Edits to a minibinder against a DUF1456 domain-containing protein

The target was a DUF1456 domain-containing protein from Pasteurellaceae, or possibly one domain of it.

Target sequence: MNLLSMTKNQIFNLLYNLSGYSFNEKAFVELLKKRGFEASTGKIRNWRRANTDNQNYRPVPDFVLEVIFEEFFKAKRANDGVLTLPFIQPVKKIEEK

The 91-residue starting minibinder: MSEAAREARRKQFINVLKIMAKYAERENADGSGGPGTLSKKEGIKLAVFARLLDKPGVDEDDWKKISAKLIKKQAKASDAEIDALIDELNQ

Computed backbone of the complex, before any changes:
């Protein structure tokens, strides 16, 4: 059964999707960089891989889990104590003026 | 998507997090976890996170304080212990 063995990447992937960062990967990269951590969209995609047999699998670092946990509380506080999911909006197409 | 439908999905996901935290706690207690299993500390943080996210009036500082206390005690992150710690913080 898939839920009998819990991995930190499964938790990160679930939270990443719930937050809406899956629709705005650059925003999460910039958040990590602002916190002083090396980040890229490639690293984030590897941290979302739950299959440990995948050669691109990389365990999500503890600080990344900490950051995304904190984001949920920040979103809750920003919305008057009510957690609305997702709290990160998709990137719209960008058109020059 | 209606607001009621979004709320129902949100509650379902929070319940999944609670289940995942319980599985992580069991795997750490009996040593049955596989590669990439949450550590005991990570499992406690997840359990407290899942419990507090639904509670009005609590924030990330409460999550960190309660998690740190449970980790120090090497205690289980049961709902009763988390609620007791929340009550202490409100006094």
């Amino acid at each position: 059964m898939n839920l009998l063995s819990m991995t930190k990447n499964q938790i990160f992937n679930l939270l990443y999707n719930l937050s809406g960062y899956s629709f705005n990967e650059k925003a999460f990269v910039e958040l990590l960089k602002k916190r002083g951590f090396e980040a890229s969209t490639g690293k984030i995609r590897n941290w979302r891989r739950a299959n440990t047999d995948n050669q691109n699998y990389r365990p999500v670092p503890d600080f990344v889990l900490e950051v995304i946990f904190e984001e949920f509380f920040k979103a809750k506080r920003a919305n008057d104590g009510v957690l609305t999911l997702p709290f990160i909006q998709p990137v719209k197409k960008i058109e020059e003026k | 998507m209606s607001e009621a439908a979004r709320e129902a999905r949100r509650k379902q996901f929070i319940n999944v997090l609670k289940i995942m935290a319980k599985y992580a706690e069991r795997e750490n207690a009996d040593g049955s976890g596989g590669p990439g299993t949450l550590s005991k500390k990570e499992g406690i943080k997840l359990a407290v996170f899942a419990r507090l996210l639904d509670k009005p009036g609590v924030d990330e500082d409460d999550w960190k304080k309660i998690s740190a206390k449970l980790i120090k005690k090497q205690a289980k992150a049961s709902d009763a212990e988390i609620d007791a710690l929340i009550d202490e913080l409100n006094q």

The site was largely helical, with a hydrophobic surface formed by target Ile11, Leu14, Leu15, Leu18, Phe69, Phe72 and Phe73, accompanied by the charged Lys8, Asp62, Glu66, Glu70, Lys76 and Arg77. Target loops contributed Met6 and Leu83. The binder met this surface with three helices and their connecting loops. All structures and binding outcomes here were computed from modelled interfaces, not measured.

1. Phe49Ile, in helix 2, was predicted to bind about as tightly as the starting design, which remained the running best. Isoleucine still lay against target Phe69 and Phe73 but no longer reached Leu15 or Phe72. New contacts from helix 1, including binder Arg9 against target Leu18, may have offset the loss.

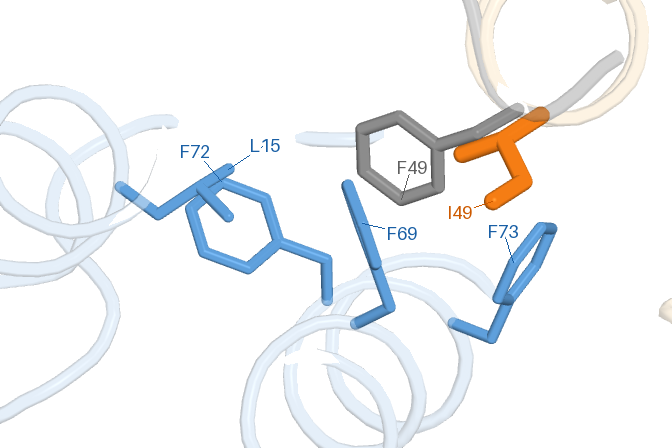
Phe49Ile, with the old side chain in gray, the new one in orange, and target Leu15, Phe69, Phe72 and Phe73 in blue. Only one of the repeated predictions is pictured each time, with dashes for its possible hydrogen bonds; the text counts only contacts that most of the models share.

2. Gly36Pro, in the loop after helix 1, was expected to be a weaker binder. Its backbone hydrogen bond with target Lys8 survived, but binder Tyr23, Glu27 and Leu38 lost interactions with target Met6. Proline's restricted backbone may have altered how the surrounding region settled.

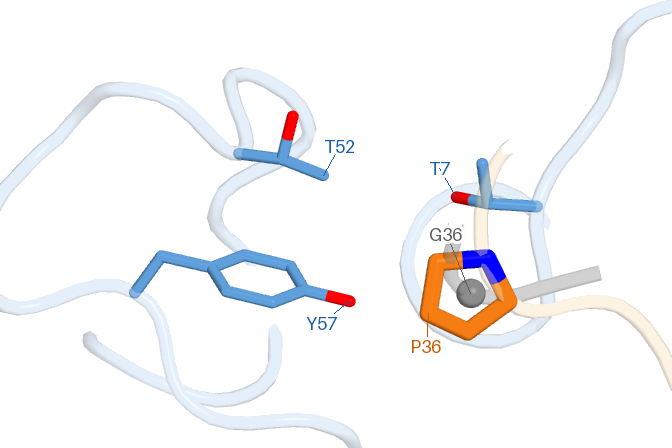
Gly36Pro with target Thr7, Thr52 and Tyr57.

3. Phe49Tyr was predicted to bind more weakly. Tyrosine hydrogen-bonded to target Glu66 and stayed against Phe69, but left Leu15, Phe72 and Phe73. The polar bond apparently did not repay the lost hydrophobic packing.

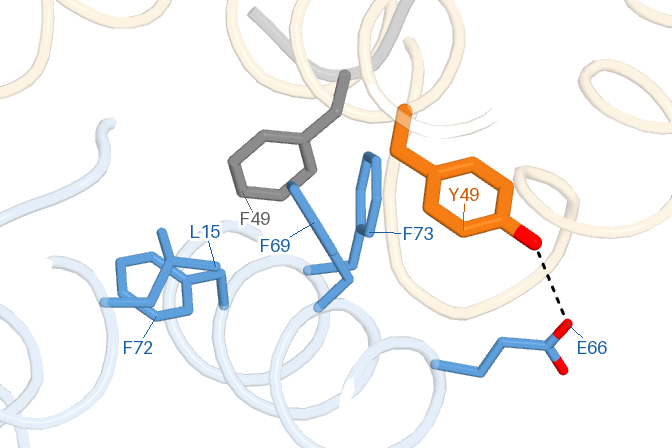
Phe49Tyr with target Leu15, Glu66, Phe69, Phe72 and Phe73.

4. Leu46Phe, in helix 2, was expected to be a stronger binder and became the running best. Both side chains touched target Ile11 and Phe69, so the larger ring may simply have filled that space better. Nearby, binder Glu42 and Lys45 gained packing against target Asp62 and Glu66, respectively, although some contacts elsewhere disappeared.

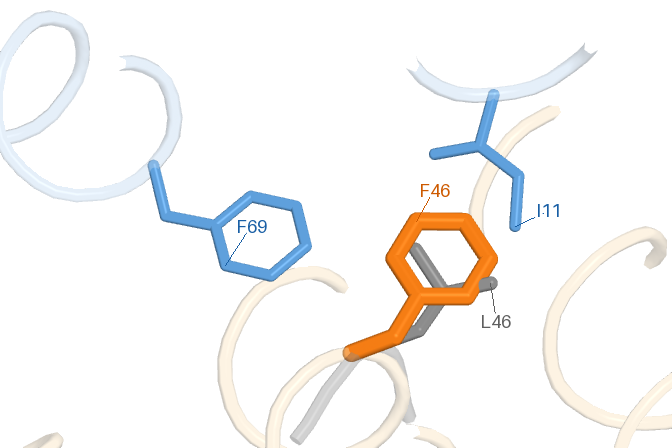
Leu46Phe with target Ile11 and Phe69.

5. Phe13His/Ala24Val/Leu52Tyr was predicted to bind more weakly than the new running best. In helix 1, Phe13 had touched target Leu15, Leu18, Phe72 and Leu85, whereas the more polar histidine kept only Leu18. Val24 gained packing against target Met6, but Tyr52, in helix 2, only grazed target Phe73 and lost the backbone hydrogen bond to Lys76. No single edit could be blamed.

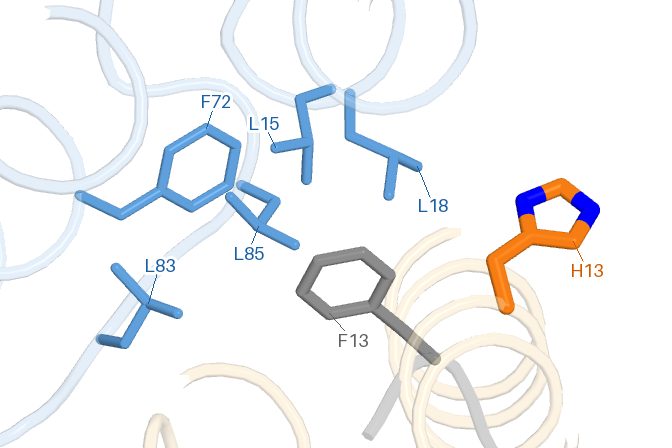
Phe13His with target Leu15, Leu18, Phe72, Leu83 and Leu85.

6. Phe49Tyr, now alongside binder Phe46, was again expected to be a weaker binder. As before, the ring gave up target Leu15, Phe72 and Phe73 while hydrogen-bonding to Glu66, suggesting the same poor exchange.

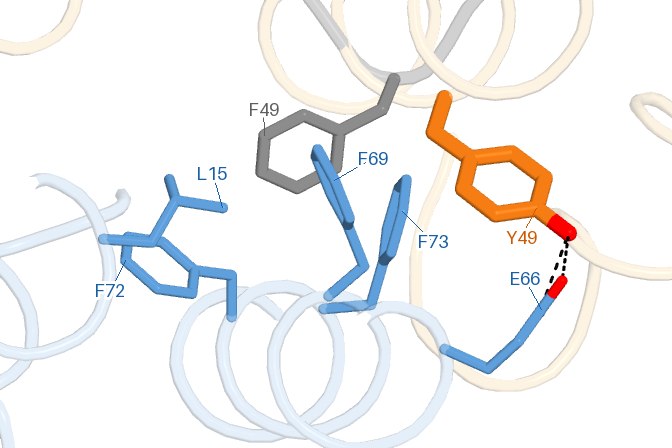
Phe49Tyr with target Leu15, Glu66, Phe69, Phe72 and Phe73.

7. Trp63Ile, in helix 3, was predicted to bind far more weakly. The indole had spanned target Phe69, Glu70 and Phe73, a surface probably too broad for isoleucine. The variant could not be placed reliably on the target, leaving its contacts unknown.

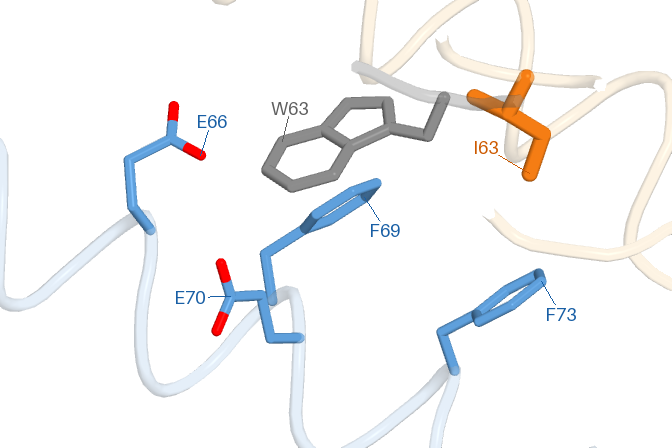
Trp63Ile with target Glu66, Phe69, Glu70 and Phe73.

8. With Gly36Leu, the design was expected to be a weaker binder. Leucine kept the backbone bond with target Lys8 and added packing against Thr52 and Tyr57, but binder Glu27 lost interactions with target Ser5 and Met6. The added bulk may have disturbed this edge of the interface.

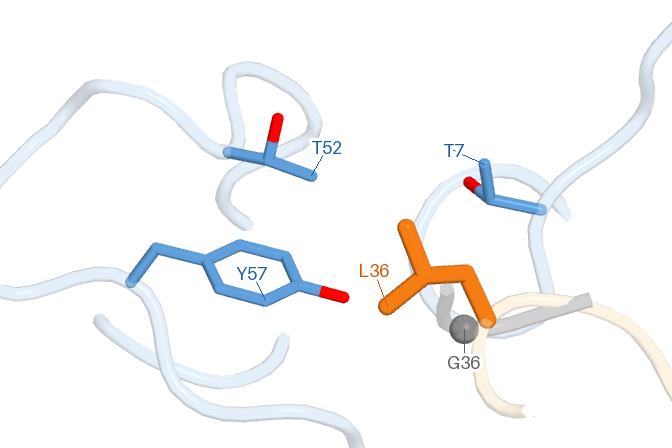
Gly36Leu with target Thr7, Thr52 and Tyr57.

9. Glu42Gln/Leu52Val/Glu60Phe was predicted to bind more tightly, and all three edits were carried forward. In helix 2, Gln42 removed a negative charge beside target Asp62, while Val52 preserved leucine's contacts with target Phe73 and Lys76. In helix 3, Phe60 lay against target Glu70 and Phe73, giving up glutamate's contact with Lys74 and salt bridge to Arg77. Binder Lys64 also lost its salt bridge to target Glu70. Reduced repulsion and aromatic packing were both plausible gains, but neither was isolated.

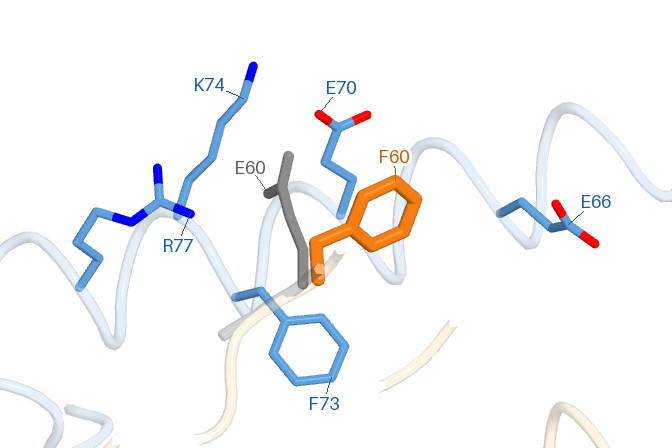
Glu60Phe with target Glu66, Glu70, Phe73, Lys74 and Arg77.

10. Pro56Leu, in the loop after helix 2, was expected to be a far weaker binder. Proline had only brushed target Lys76 and Gly81, and leucine brushed Gly81, so local contacts explained little. Distant losses at target Met6 and Asp62 suggested that proline helped set the binder's overall fit.

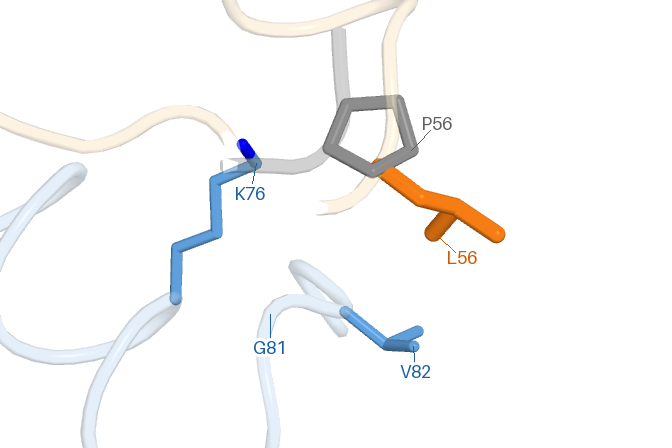
Pro56Leu with target Lys76, Gly81 and Val82.

11. Met20Lys/Phe46Leu/Lys55Thr was predicted to bind more weakly. Lys20, in helix 1, lost methionine's contact with target Gln10 and brought a charge near hydrophobic Met6, Ile11 and Leu14. Leu46 kept the same partners but undid an earlier favorable edit, and Thr55 retained the loop's backbone bond to target Lys76. Either of the first two edits could reasonably have contributed.

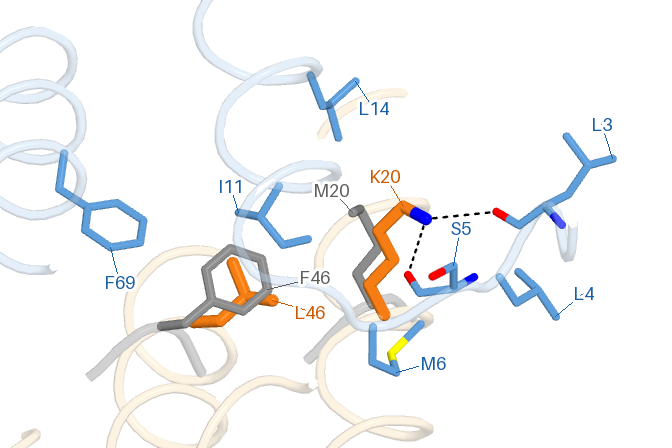
Met20Lys and Phe46Leu with target residues including Met6, Ile11, Leu14 and Phe69.

12. Phe49Tyr was this time expected to be a stronger binder, and it joined the running best. Tyrosine lost target Leu15 and Phe72 but stayed against both Phe69 and Phe73, hydrogen-bonding to the Phe69 backbone instead of to Glu66 as in earlier attempts. Binder Ala24 and Pro56 also settled against target Met6 and Gly81, respectively. The edits from variant 9 apparently let the hydroxyl find a partner without drawing the ring off target Phe73.

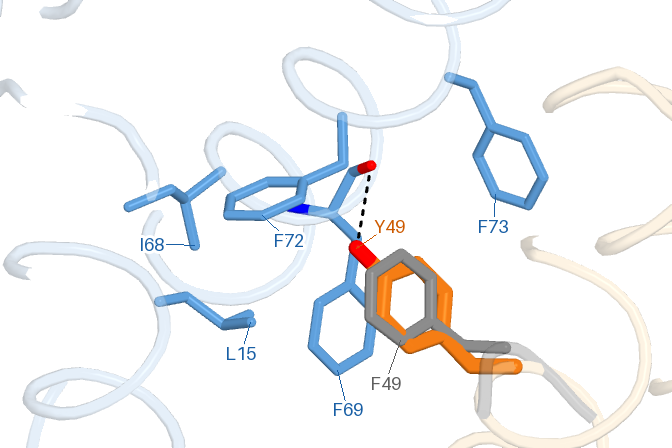
Phe49Tyr with target Leu15, Ile68, Phe69, Phe72 and Phe73.

13. Leu38Ile/Tyr49Ala/Trp63Phe was predicted to bind far more weakly. Ile38, in the first loop, kept target Ile11 but lost Lys8; Ala49 lost the hydrogen bond to target Phe69; and Phe63 no longer reached target Glu66. Shrinking two central aromatic side chains together probably left the interface underfilled.

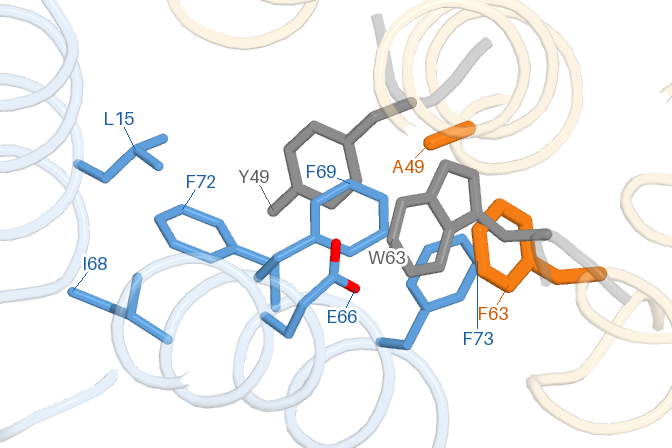
Tyr49Ala and Trp63Phe with target residues including Glu66, Phe69, Phe72 and Phe73.

14. Pro56Asn gave a design expected to be a much weaker binder. Asparagine lost proline's contact with target Gly81 and found no consistent partner. The binder shifted, and its Arg10 stopped packing against target Leu83. As with leucine here, a loss of loop rigidity was a plausible cause.

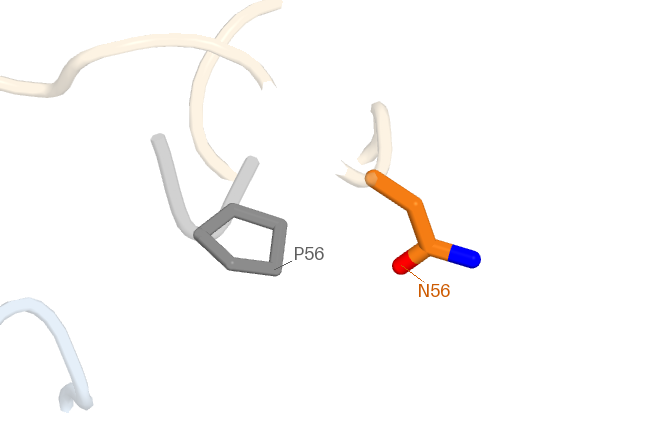
Pro56Asn, with the old binder laid onto the new pose and no target residue close enough to draw.

15. Trp63Phe on its own was predicted to bind far more weakly. The smaller ring kept target Phe73 but lost Glu66 and Phe69, and helix 1 shed contacts too. Together with the isoleucine result, this suggested that the indole's breadth mattered beyond being hydrophobic or aromatic.

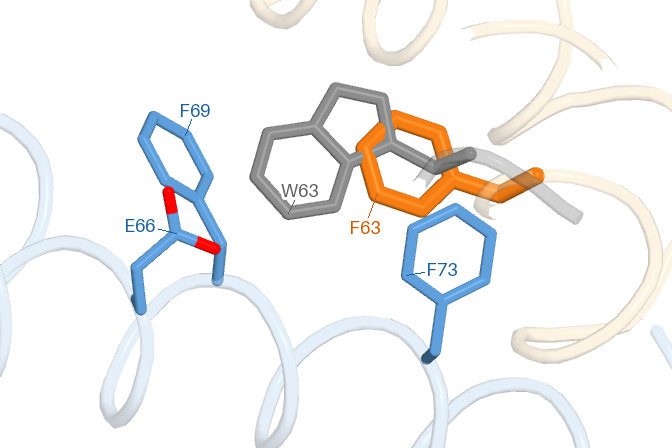
Trp63Phe with target Glu66, Phe69 and Phe73.

16. Val52Phe was expected to be a far weaker binder. Valine had rested against target Phe73 with its backbone bonded to Lys76, whereas the variant yielded no trustworthy arrangement of the complex. The ring may have been too bulky, consistent with the poor contact made by Tyr52 in variant 5.

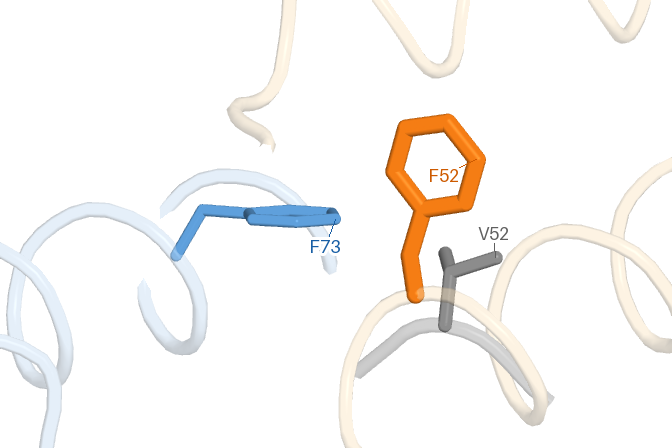
Val52Phe with target Phe73.

17. Gly36Ala was predicted to bind more weakly. The backbone bond with target Lys8 persisted, but binder Ala24 and Glu27 lost packing against target Met6, and Glu27 lost its hydrogen bond to target Ser5. Even a methyl group seemed to disturb this region, perhaps because the loop relied on glycine's backbone freedom.

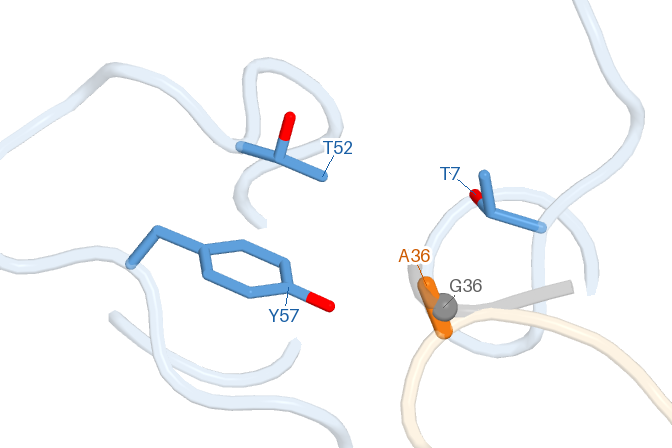
Gly36Ala with target Thr7, Thr52 and Tyr57.

18. With Phe13Trp/Leu17Arg/Tyr23Glu, all in helix 1, the design was predicted to bind much more weakly. Trp13 lost target Leu14 and Leu15, which binder Leu17 had also grazed, and Arg17 made no lasting contact. Glu23 touched target Thr7 in place of Met6, and the binder shifted. Extra bulk and charge probably suited this hydrophobic surface poorly, though their effects could not be separated.

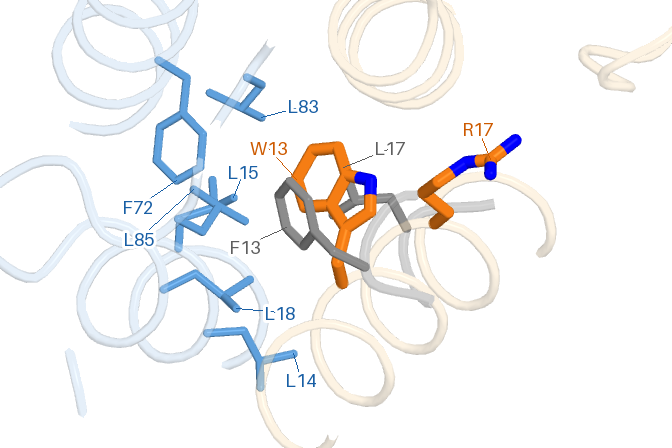
Phe13Trp and Leu17Arg with target Leu14, Leu15, Leu18, Phe72, Leu83 and Leu85.

The overall best was variant 12, carrying Glu42Gln/Leu46Phe/Phe49Tyr/Leu52Val/Glu60Phe. It was predicted to bind far more tightly than the starting design, and its interface was modelled with confidence.

Final sequence: MSEAAREARRKQFINVLKIMAKYAERENADGSGGPGTLSKKQGIKFAVYARVLDKPGVDFDDWKKISAKLIKKQAKASDAEIDALIDELNQ

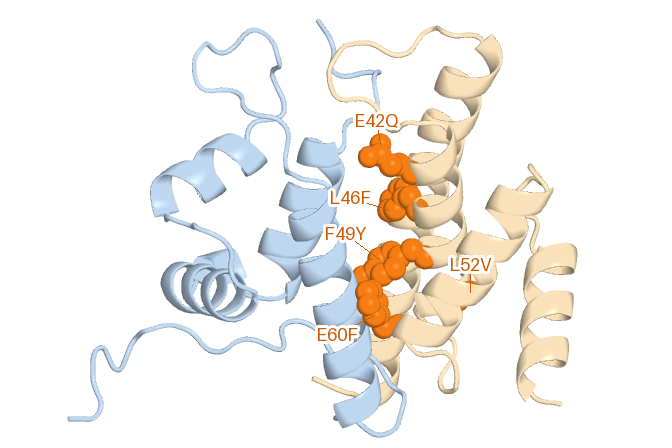
The final complex, with the target in pale blue, the binder in pale orange and the side chains that differ from the start as orange spheres.

Taken together, the predictions favored an aromatic cluster around target Phe69 and Phe73, built from binder Phe46, Tyr49, Phe60 and especially Trp63. Tyrosine at binder position 49 helped only in the setting where it bonded to the target backbone and stayed against Phe73. On helix 1, hydrophobic Phe13 and Met20 covered the target's leucine-rich patch and Met6, although both were altered only alongside other edits.

At the margins, the favored design placed neutral Gln42 in a hydrogen bond with target Asp62, Lys45 in a salt bridge with target Glu66, and backbone groups around target Lys76. Gln42, Val52 and Phe60 were supported only as a set. The predictions also favored keeping Gly36 and Pro56 in the binder's loops, and avoiding an aromatic ring at position 52, a smaller side chain at 63 and, less certainly, new charges along the contacting face of helix 1.